# Substitutions in a nanobody designed against ribosomal protein eL33

The starting design was a 119-residue nanobody (VHH) modelled against large ribosomal subunit protein eL33 from Thermoprotei. Its CDR2 lay across the target's strands, while CDR3 followed the N-terminal segment and reached toward a helix.

Target sequence: MSEQQTKHIRGVIMGYRRGSNTQYNNQVLVKVFIEPKLVGTLVGAKVIASDRYGNVYRGKIIRIHSFNKSIAVVVFKPNIPGQMIGQLVTIIPRR

Starting nanobody: QVQLQESGGGLVQAGGSLRLSCAASGIGGRNYAMAWYRQTPGKQRERIAIIVDEELPFYVDSVKGRFTISRDDAKNTMYLQMNSLIPEDTAVYYCNLEIYSYYSSTNFWGRGTQVTVSS

Numbering is sequential along each chain and follows no antibody scheme. The binder's Ala33, Val52, Glu98 and Tyr100 surrounded target Phe33, with Glu98 also forming a salt bridge to target Arg10. Binder Leu56 and Phe58 covered target Met14, and binder Tyr103 lay among the target's Ile9, Ile34 and Leu42. From the framework, Arg47 hydrogen-bonded to target Gln87.

All structures and outcomes here were computed, and none was confirmed by experiment. Each mutant was made from, and compared with, the best design up to that point, called the baseline.

## 1. Y100W and Y103I

Two CDR3 tyrosines were replaced: Tyr100, which rested against target Phe33 and Ile34, and Tyr103, which touched target Ile9, Ile34 and Leu42 and hydrogen-bonded to Thr41. The mutant was a far poorer predicted binder. It could not be placed reliably on the target, so its contacts were unknown, and neither substitution could be blamed alone.

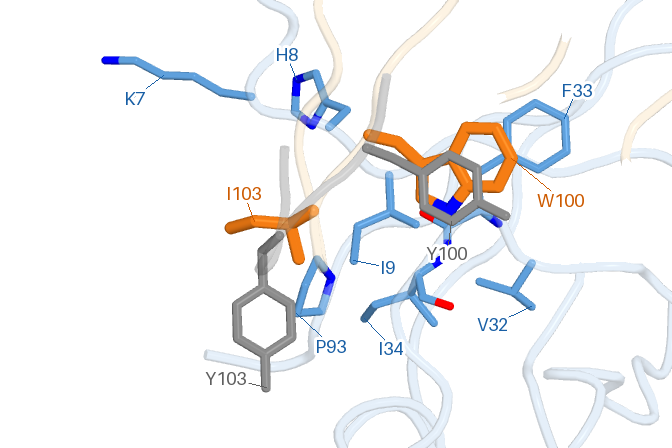
Y100W and Y103I are laid onto the earlier design's pose, with old side chains in gray, new ones in orange and target residues, including Ile9, Phe33 and Ile34, in blue. The close-ups each come from a single predicted structure, whose polar contacts are dashed; the description keeps to bonds found in a majority of the models.

## 2. Y100E

Binder Tyr100 alone was changed, trading the ring beside target Phe33 and Ile34 for a carboxylate. This was predicted to be very harmful, and no dependable binding mode emerged. A charged group was probably a poor partner for those nonpolar side chains.

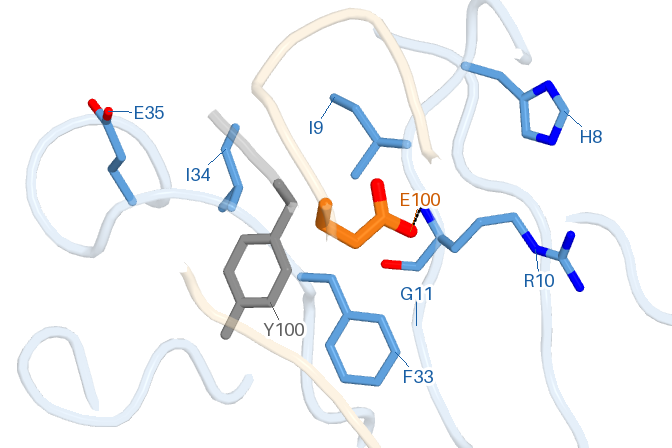
Y100E is shown near target Phe33, Ile34 and Glu35.

## 3. Y103T and T106H

In CDR3, threonine replaced Tyr103 beside target Ile9, Ile34, Thr41 and Leu42, and histidine replaced Thr106, which touched target Glu3. The modelled interface deteriorated sharply, leaving the nanobody's position uncertain. Threonine was likely too short to span the hydrophobic patch, although the histidine may also have contributed.

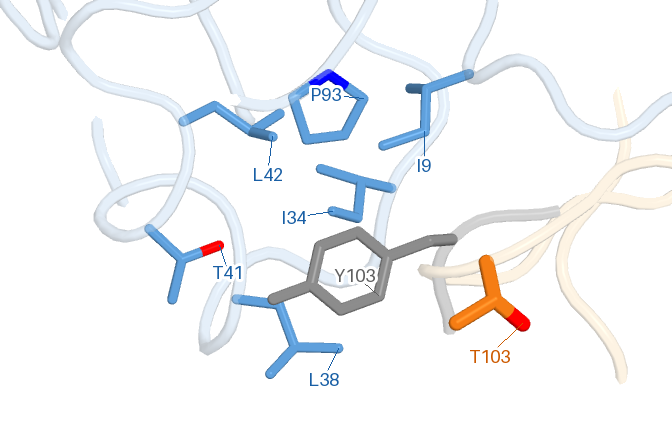
Y103T is shown among target Ile9, Ile34, Thr41 and Leu42.

## 4. A33P and S104T

Ala33 in CDR1, which contacted target Phe33, became proline, while Ser104 in CDR3, which grazed target Gln5, Thr6 and Lys7, became threonine. The pair was expected to enhance affinity and entered the baseline.

Pro33 kept the contact with target Phe33, Thr104 had no consistent partner, and binder Ser101 lost a hydrogen bond to target Glu35. These contacts did not explain the gain. Proline may have stiffened CDR1, but its effect was not isolated.

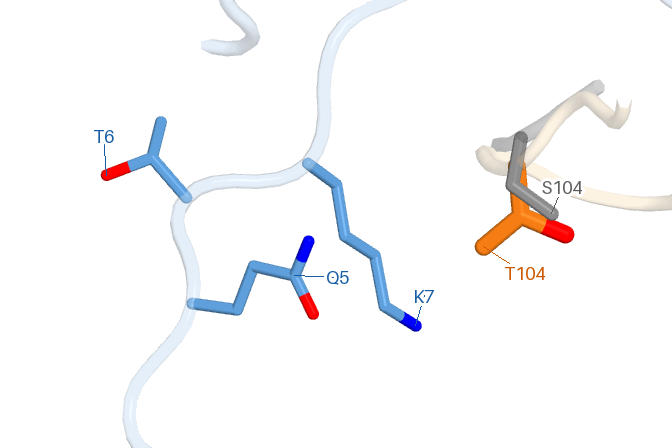
S104T is shown beside target Gln5, Thr6 and Lys7.

## 5. Y102M and Y103S

Binder Tyr102 leaned on target Leu38 and hydrogen-bonded through its backbone to Glu35. It became methionine, and its neighbour Tyr103, on the hydrophobic patch around target Ile34, became serine. Predicted binding was far poorer, with no trustworthy placement. Removal of the Tyr103 ring, shared with mutants 1 and 3, was a plausible cause, though always accompanied by another substitution.

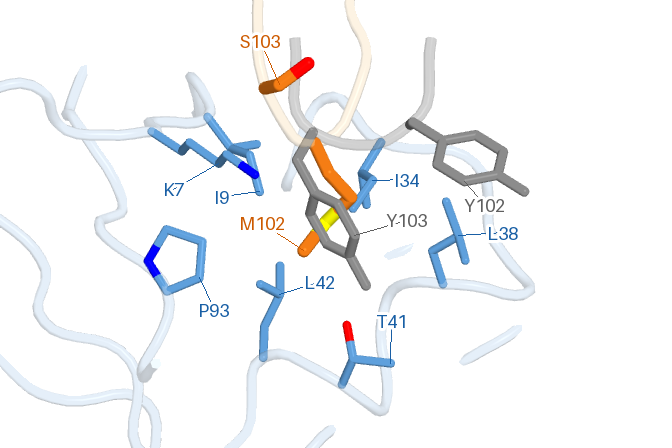
Y102M and Y103S are shown with target Ile34, Leu38, Thr41 and Leu42.

## 6. V52A and Y100F

Val52 in CDR2 touched target Phe33, and Tyr100 in CDR3 touched both Phe33 and Ile34. Shortening the valine and removing the tyrosine hydroxyl was expected to reduce affinity greatly. The complex had no reliable arrangement. Alanine may have left a gap beside target Phe33, or the hydroxyl may have mattered in a way the contacts did not reveal.

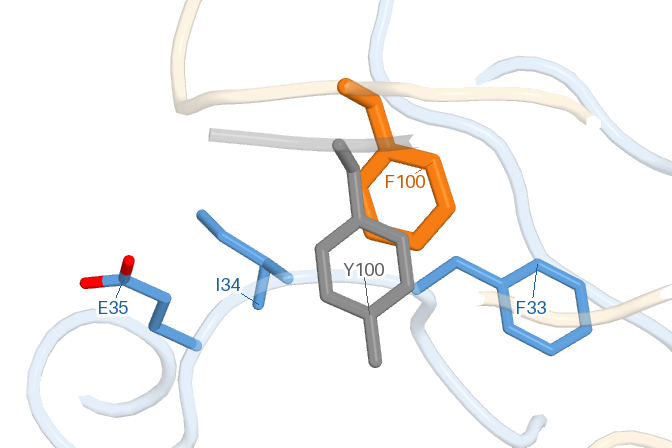
Y100F is shown next to target Phe33, Ile34 and Glu35.

## 7. L56T and Y103W

Leu56 in CDR2, lying against target Met14, became threonine, and binder Tyr103, hydrogen-bonded to target Thr41, became tryptophan. The combination was predicted to be harmful.

Thr56 still reached Met14, and Trp103 contacted target Ile9, Ile34, Leu42 and Pro93. However, the Thr41 bond disappeared, as did the bond from binder Tyr102 to target Glu35. The larger ring may have covered the patch at the expense of these polar contacts, though the smaller residue at 56 could share responsibility.

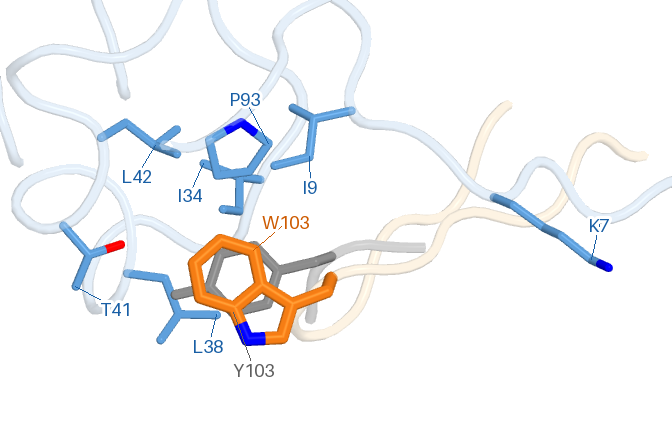
Y103W is shown among target Ile9, Ile34, Thr41, Leu42 and Pro93.

## 8. P33G and Y102N

Glycine replaced binder Pro33 next to target Phe33, and asparagine replaced binder Tyr102 next to target Leu38 and Glu35. The modelled interface deteriorated severely. Gly33 made no lasting contact, while Asn102 kept the backbone bond to Glu35 but no longer reached Leu38. Glycine may have loosened CDR1 and uncovered part of target Phe33, although the two effects were not separated.

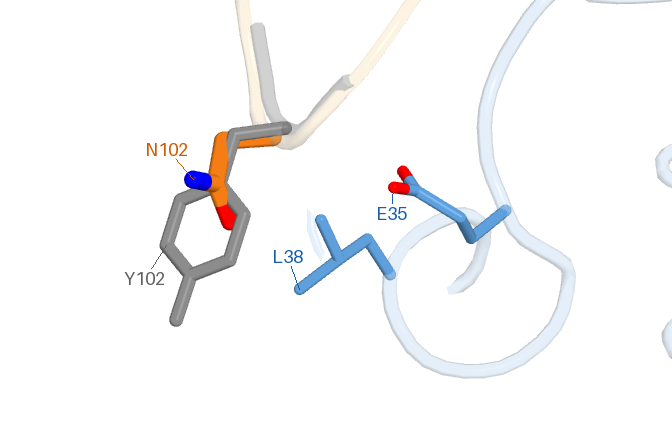
Y102N is shown with target Glu35 and Leu38.

## 9. E54K and N107E

Glu54 in CDR2 had no regular contact with the target, and Asn107 in CDR3 only brushed target Arg10. With lysine and glutamate in their respective places, the modelled interface improved, and both were carried forward.

Glu107 formed salt bridges with target Lys7 and Arg10 and a main-chain hydrogen bond with Gln5. Binder Ser105 gained a main-chain bond with Lys7, binder Phe108 met target Gln4, and binder Arg47 no longer sat near the like-charged Arg10. Since Lys54 remained out of contact, charge pairing at 107 was the likelier explanation.

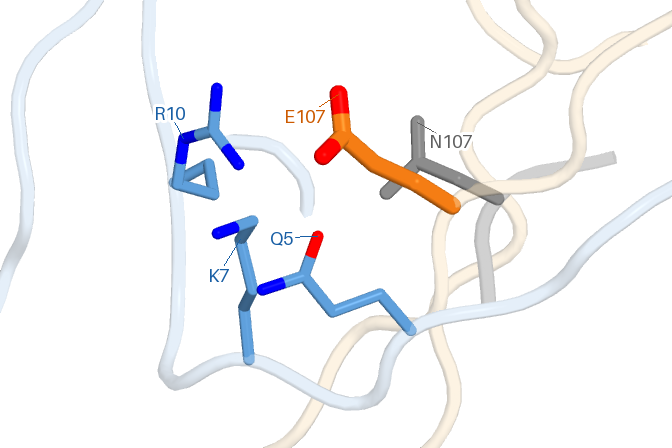
N107E is shown with target Gln5, Lys7 and Arg10.

## 10. R30S and S105T

Arg30 in CDR1, salt-bridged to target Glu35, became serine. Ser105 in CDR3, whose backbone paired with that of target Lys7, became threonine. A large reduction in affinity was expected.

The Glu35 bridge vanished, and Thr105 bonded to the backbones of target Thr6 and His8. Binder Glu107 now paired with target Gln4 and lost its Lys7 bridge, while binder Phe108 moved to target Glu3. The target's N-terminal segment appeared to have slipped by about one residue, perhaps to accommodate the branched threonine. Either the slip or the loss of Arg30 could have been costly.

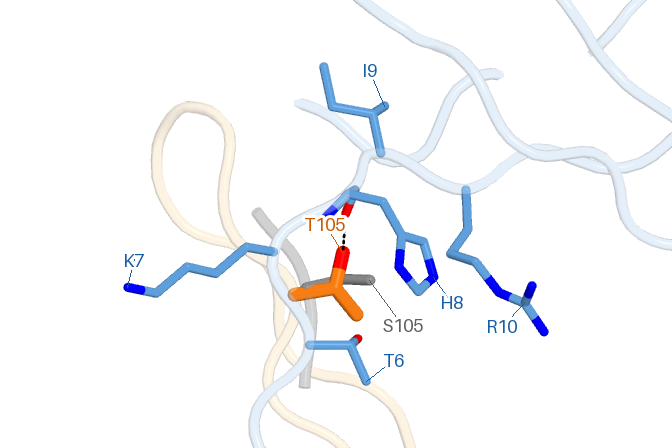
S105T is shown along target Thr6, Lys7, His8, Ile9 and Arg10.

## 11. V52Q and F108R

Binder Val52, against target Lys31 and Phe33, became glutamine, and binder Phe108, against target Gln4, became arginine. The result was a poorer predicted binder. Gln52 retained only Phe33, and Arg108 found no stable partner. Target Lys7 also lost its backbone bond to binder Ser105 and its salt bridge to binder Glu107, suggesting a looser hold on the N-terminal segment.

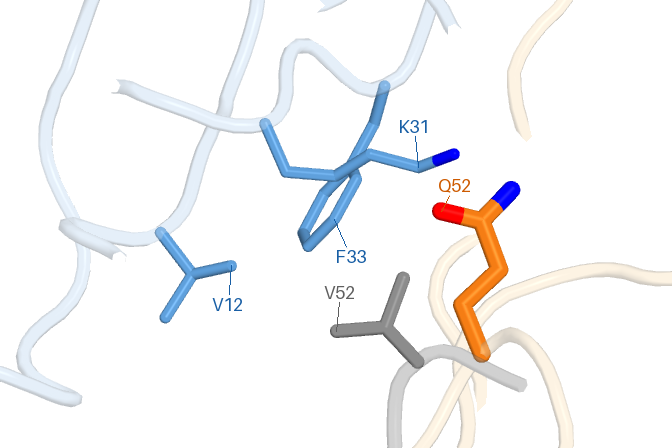
V52Q is shown near target Val12, Lys31 and Phe33.

## 12. F58L and S105T

Phe58 in CDR2 spread over target Val12, Met14, Ile85 and Gly86. It became leucine, while binder Ser105, paired with target Lys7, became threonine. Together they were expected to reduce affinity. Leu58 reached only Val12 and Gly86, and Thr105 rested against target Arg10 without the Lys7 backbone bond. Thinner hydrophobic coverage and disturbed backbone pairing were both plausible causes.

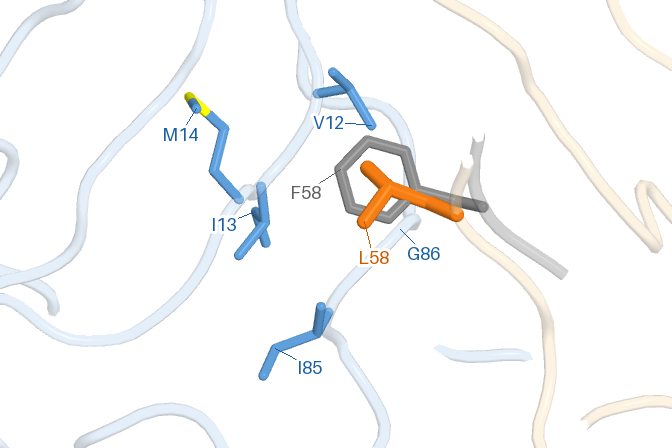
F58L is shown over target Val12, Met14, Ile85 and Gly86.

## 13. E98W and T106N

Glu98 in CDR3 touched target Phe33 and formed a salt bridge with Arg10, while binder Thr106 lay against target Gln4. Changing them to tryptophan and asparagine was predicted to be harmful. Trp98 still touched Arg10 and Phe33 but could not form the bridge, Asn106 only skimmed target Lys7, and binder Glu107 lost its bridge to that lysine. Added bulk apparently did not compensate for lost charge pairing.

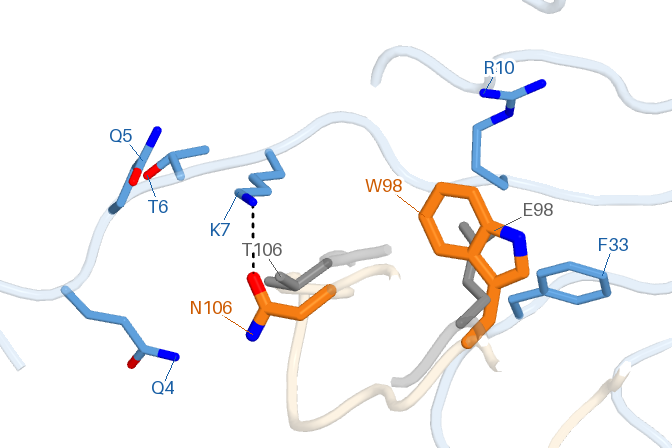
E98W and T106N are shown with target Gln4, Lys7, Arg10 and Phe33.

## 14. P33V

Valine replaced binder Pro33, the CDR1 contact with target Phe33. The substitution was predicted to be harmless but offered no clear gain, so proline stayed. Val33 preserved the contact, and binder Ile50 gained one with target Leu88, although salt bridges to target Glu35 and Lys7 were lost. A small nonpolar side chain seemed sufficient here, without proline's ring.

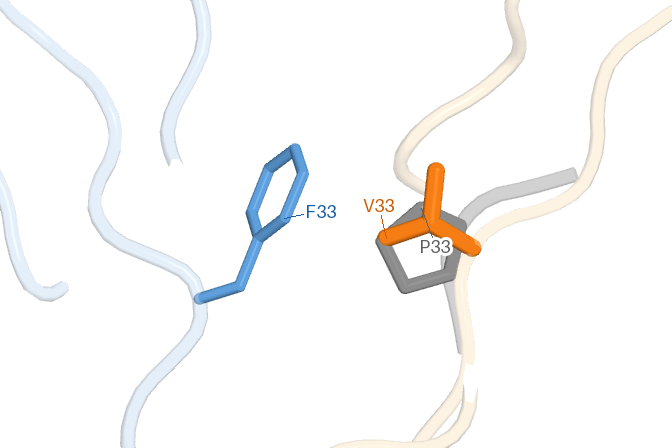
P33V in the binder is shown beside target Phe33.

## 15. Y102G

Binder Tyr102 touched target Leu38 and bonded through its backbone to Glu35. Removing its side chain gave a better predicted binder, which became the baseline. Gly102 kept the Glu35 bond and gave up Leu38, while binder Thr104 gained contact with target Thr6. The ring thus appeared dispensable, and glycine's backbone freedom may have let CDR3 settle more comfortably.

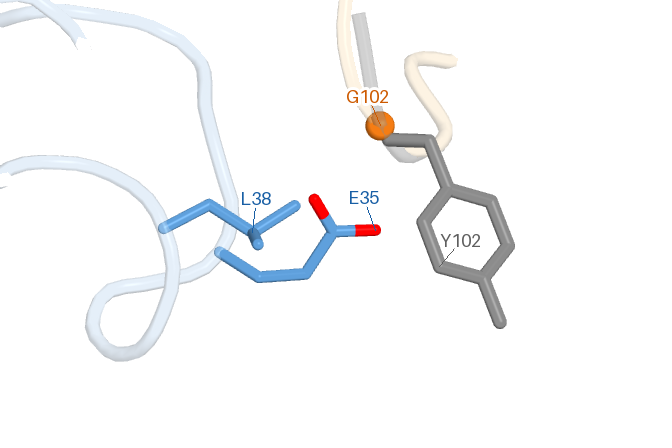
Y102G is shown with target Glu35 and Leu38.

## 16. S105R

In this baseline, binder Ser105 hydrogen-bonded to the backbones of target Lys7 and His8 and touched Ile9. With arginine there, the modelled interface deteriorated greatly. Arg105 lost those bonds and pressed against the like-charged target Arg10, while binder Glu107 and Phe108 parted from target Lys7 and Gln4, respectively. Bulk and repulsion probably combined to disrupt the pairing.

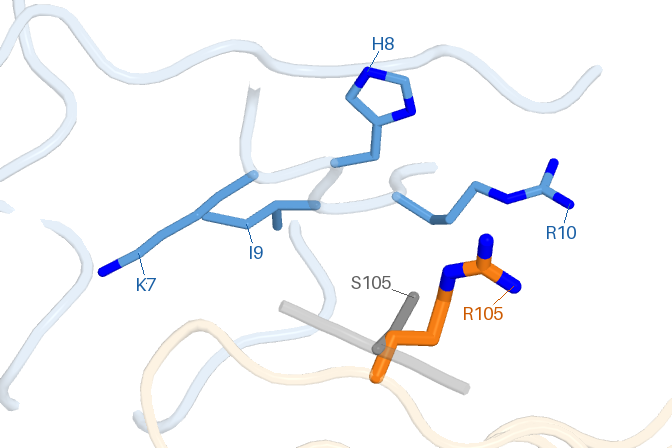
S105R is shown near target Lys7, His8, Ile9 and Arg10.

## The final design

Mutant 15 was the best design overall and a far better predicted binder than the start, with a confidently modelled interface. It carried A33P, E54K, Y102G, S104T and N107E.

Final nanobody: QVQLQESGGGLVQAGGSLRLSCAASGIGGRNYPMAWYRQTPGKQRERIAIIVDKELPFYVDSVKGRFTISRDDAKNTMYLQMNSLIPEDTAVYYCNLEIYSGYTSTEFWGRGTQVTVSS

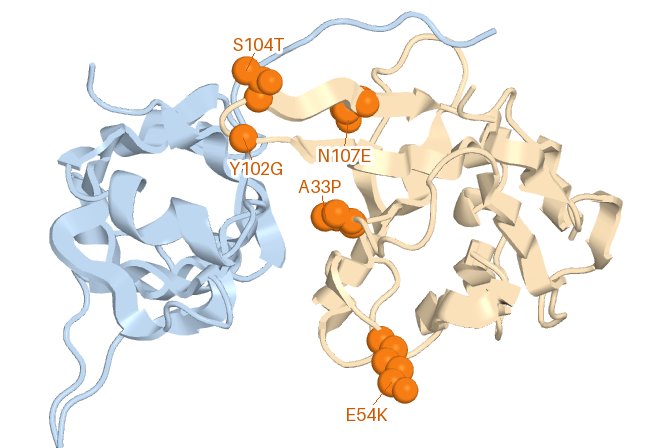
The whole final complex is shown with the target in pale blue, the binder in pale orange and side chains that differ from the start as orange spheres.

## What this target wants from a binder

The predictions favored nonpolar cover around target Phe33 and Ile34, supplied by binder Val52, Tyr100 and a small residue such as proline or valine at 33. They also favored binder Leu56 and Phe58 over target Met14, and binder Tyr103, which combined hydrophobic contact with a hydrogen bond to target Thr41. Every mutant altering Tyr100 or Tyr103 fared worse, although only Y100E was tested alone.

Along the target's N-terminal segment, the preferred CDR3 had a small serine at 105 for close backbone pairing and glutamates at 98 and 107 facing the basic patch of target Lys7 and Arg10. Glycine suited binder position 102, where the bond to target Glu35 needed only the backbone.

The predictions argued most directly against a negative charge at binder position 100 and a bulky positive residue at 105. Paired substitutions also cautioned against glycine at 33, threonine at 105, smaller residues at 58 and 103, and giving up the salt bridge at 98.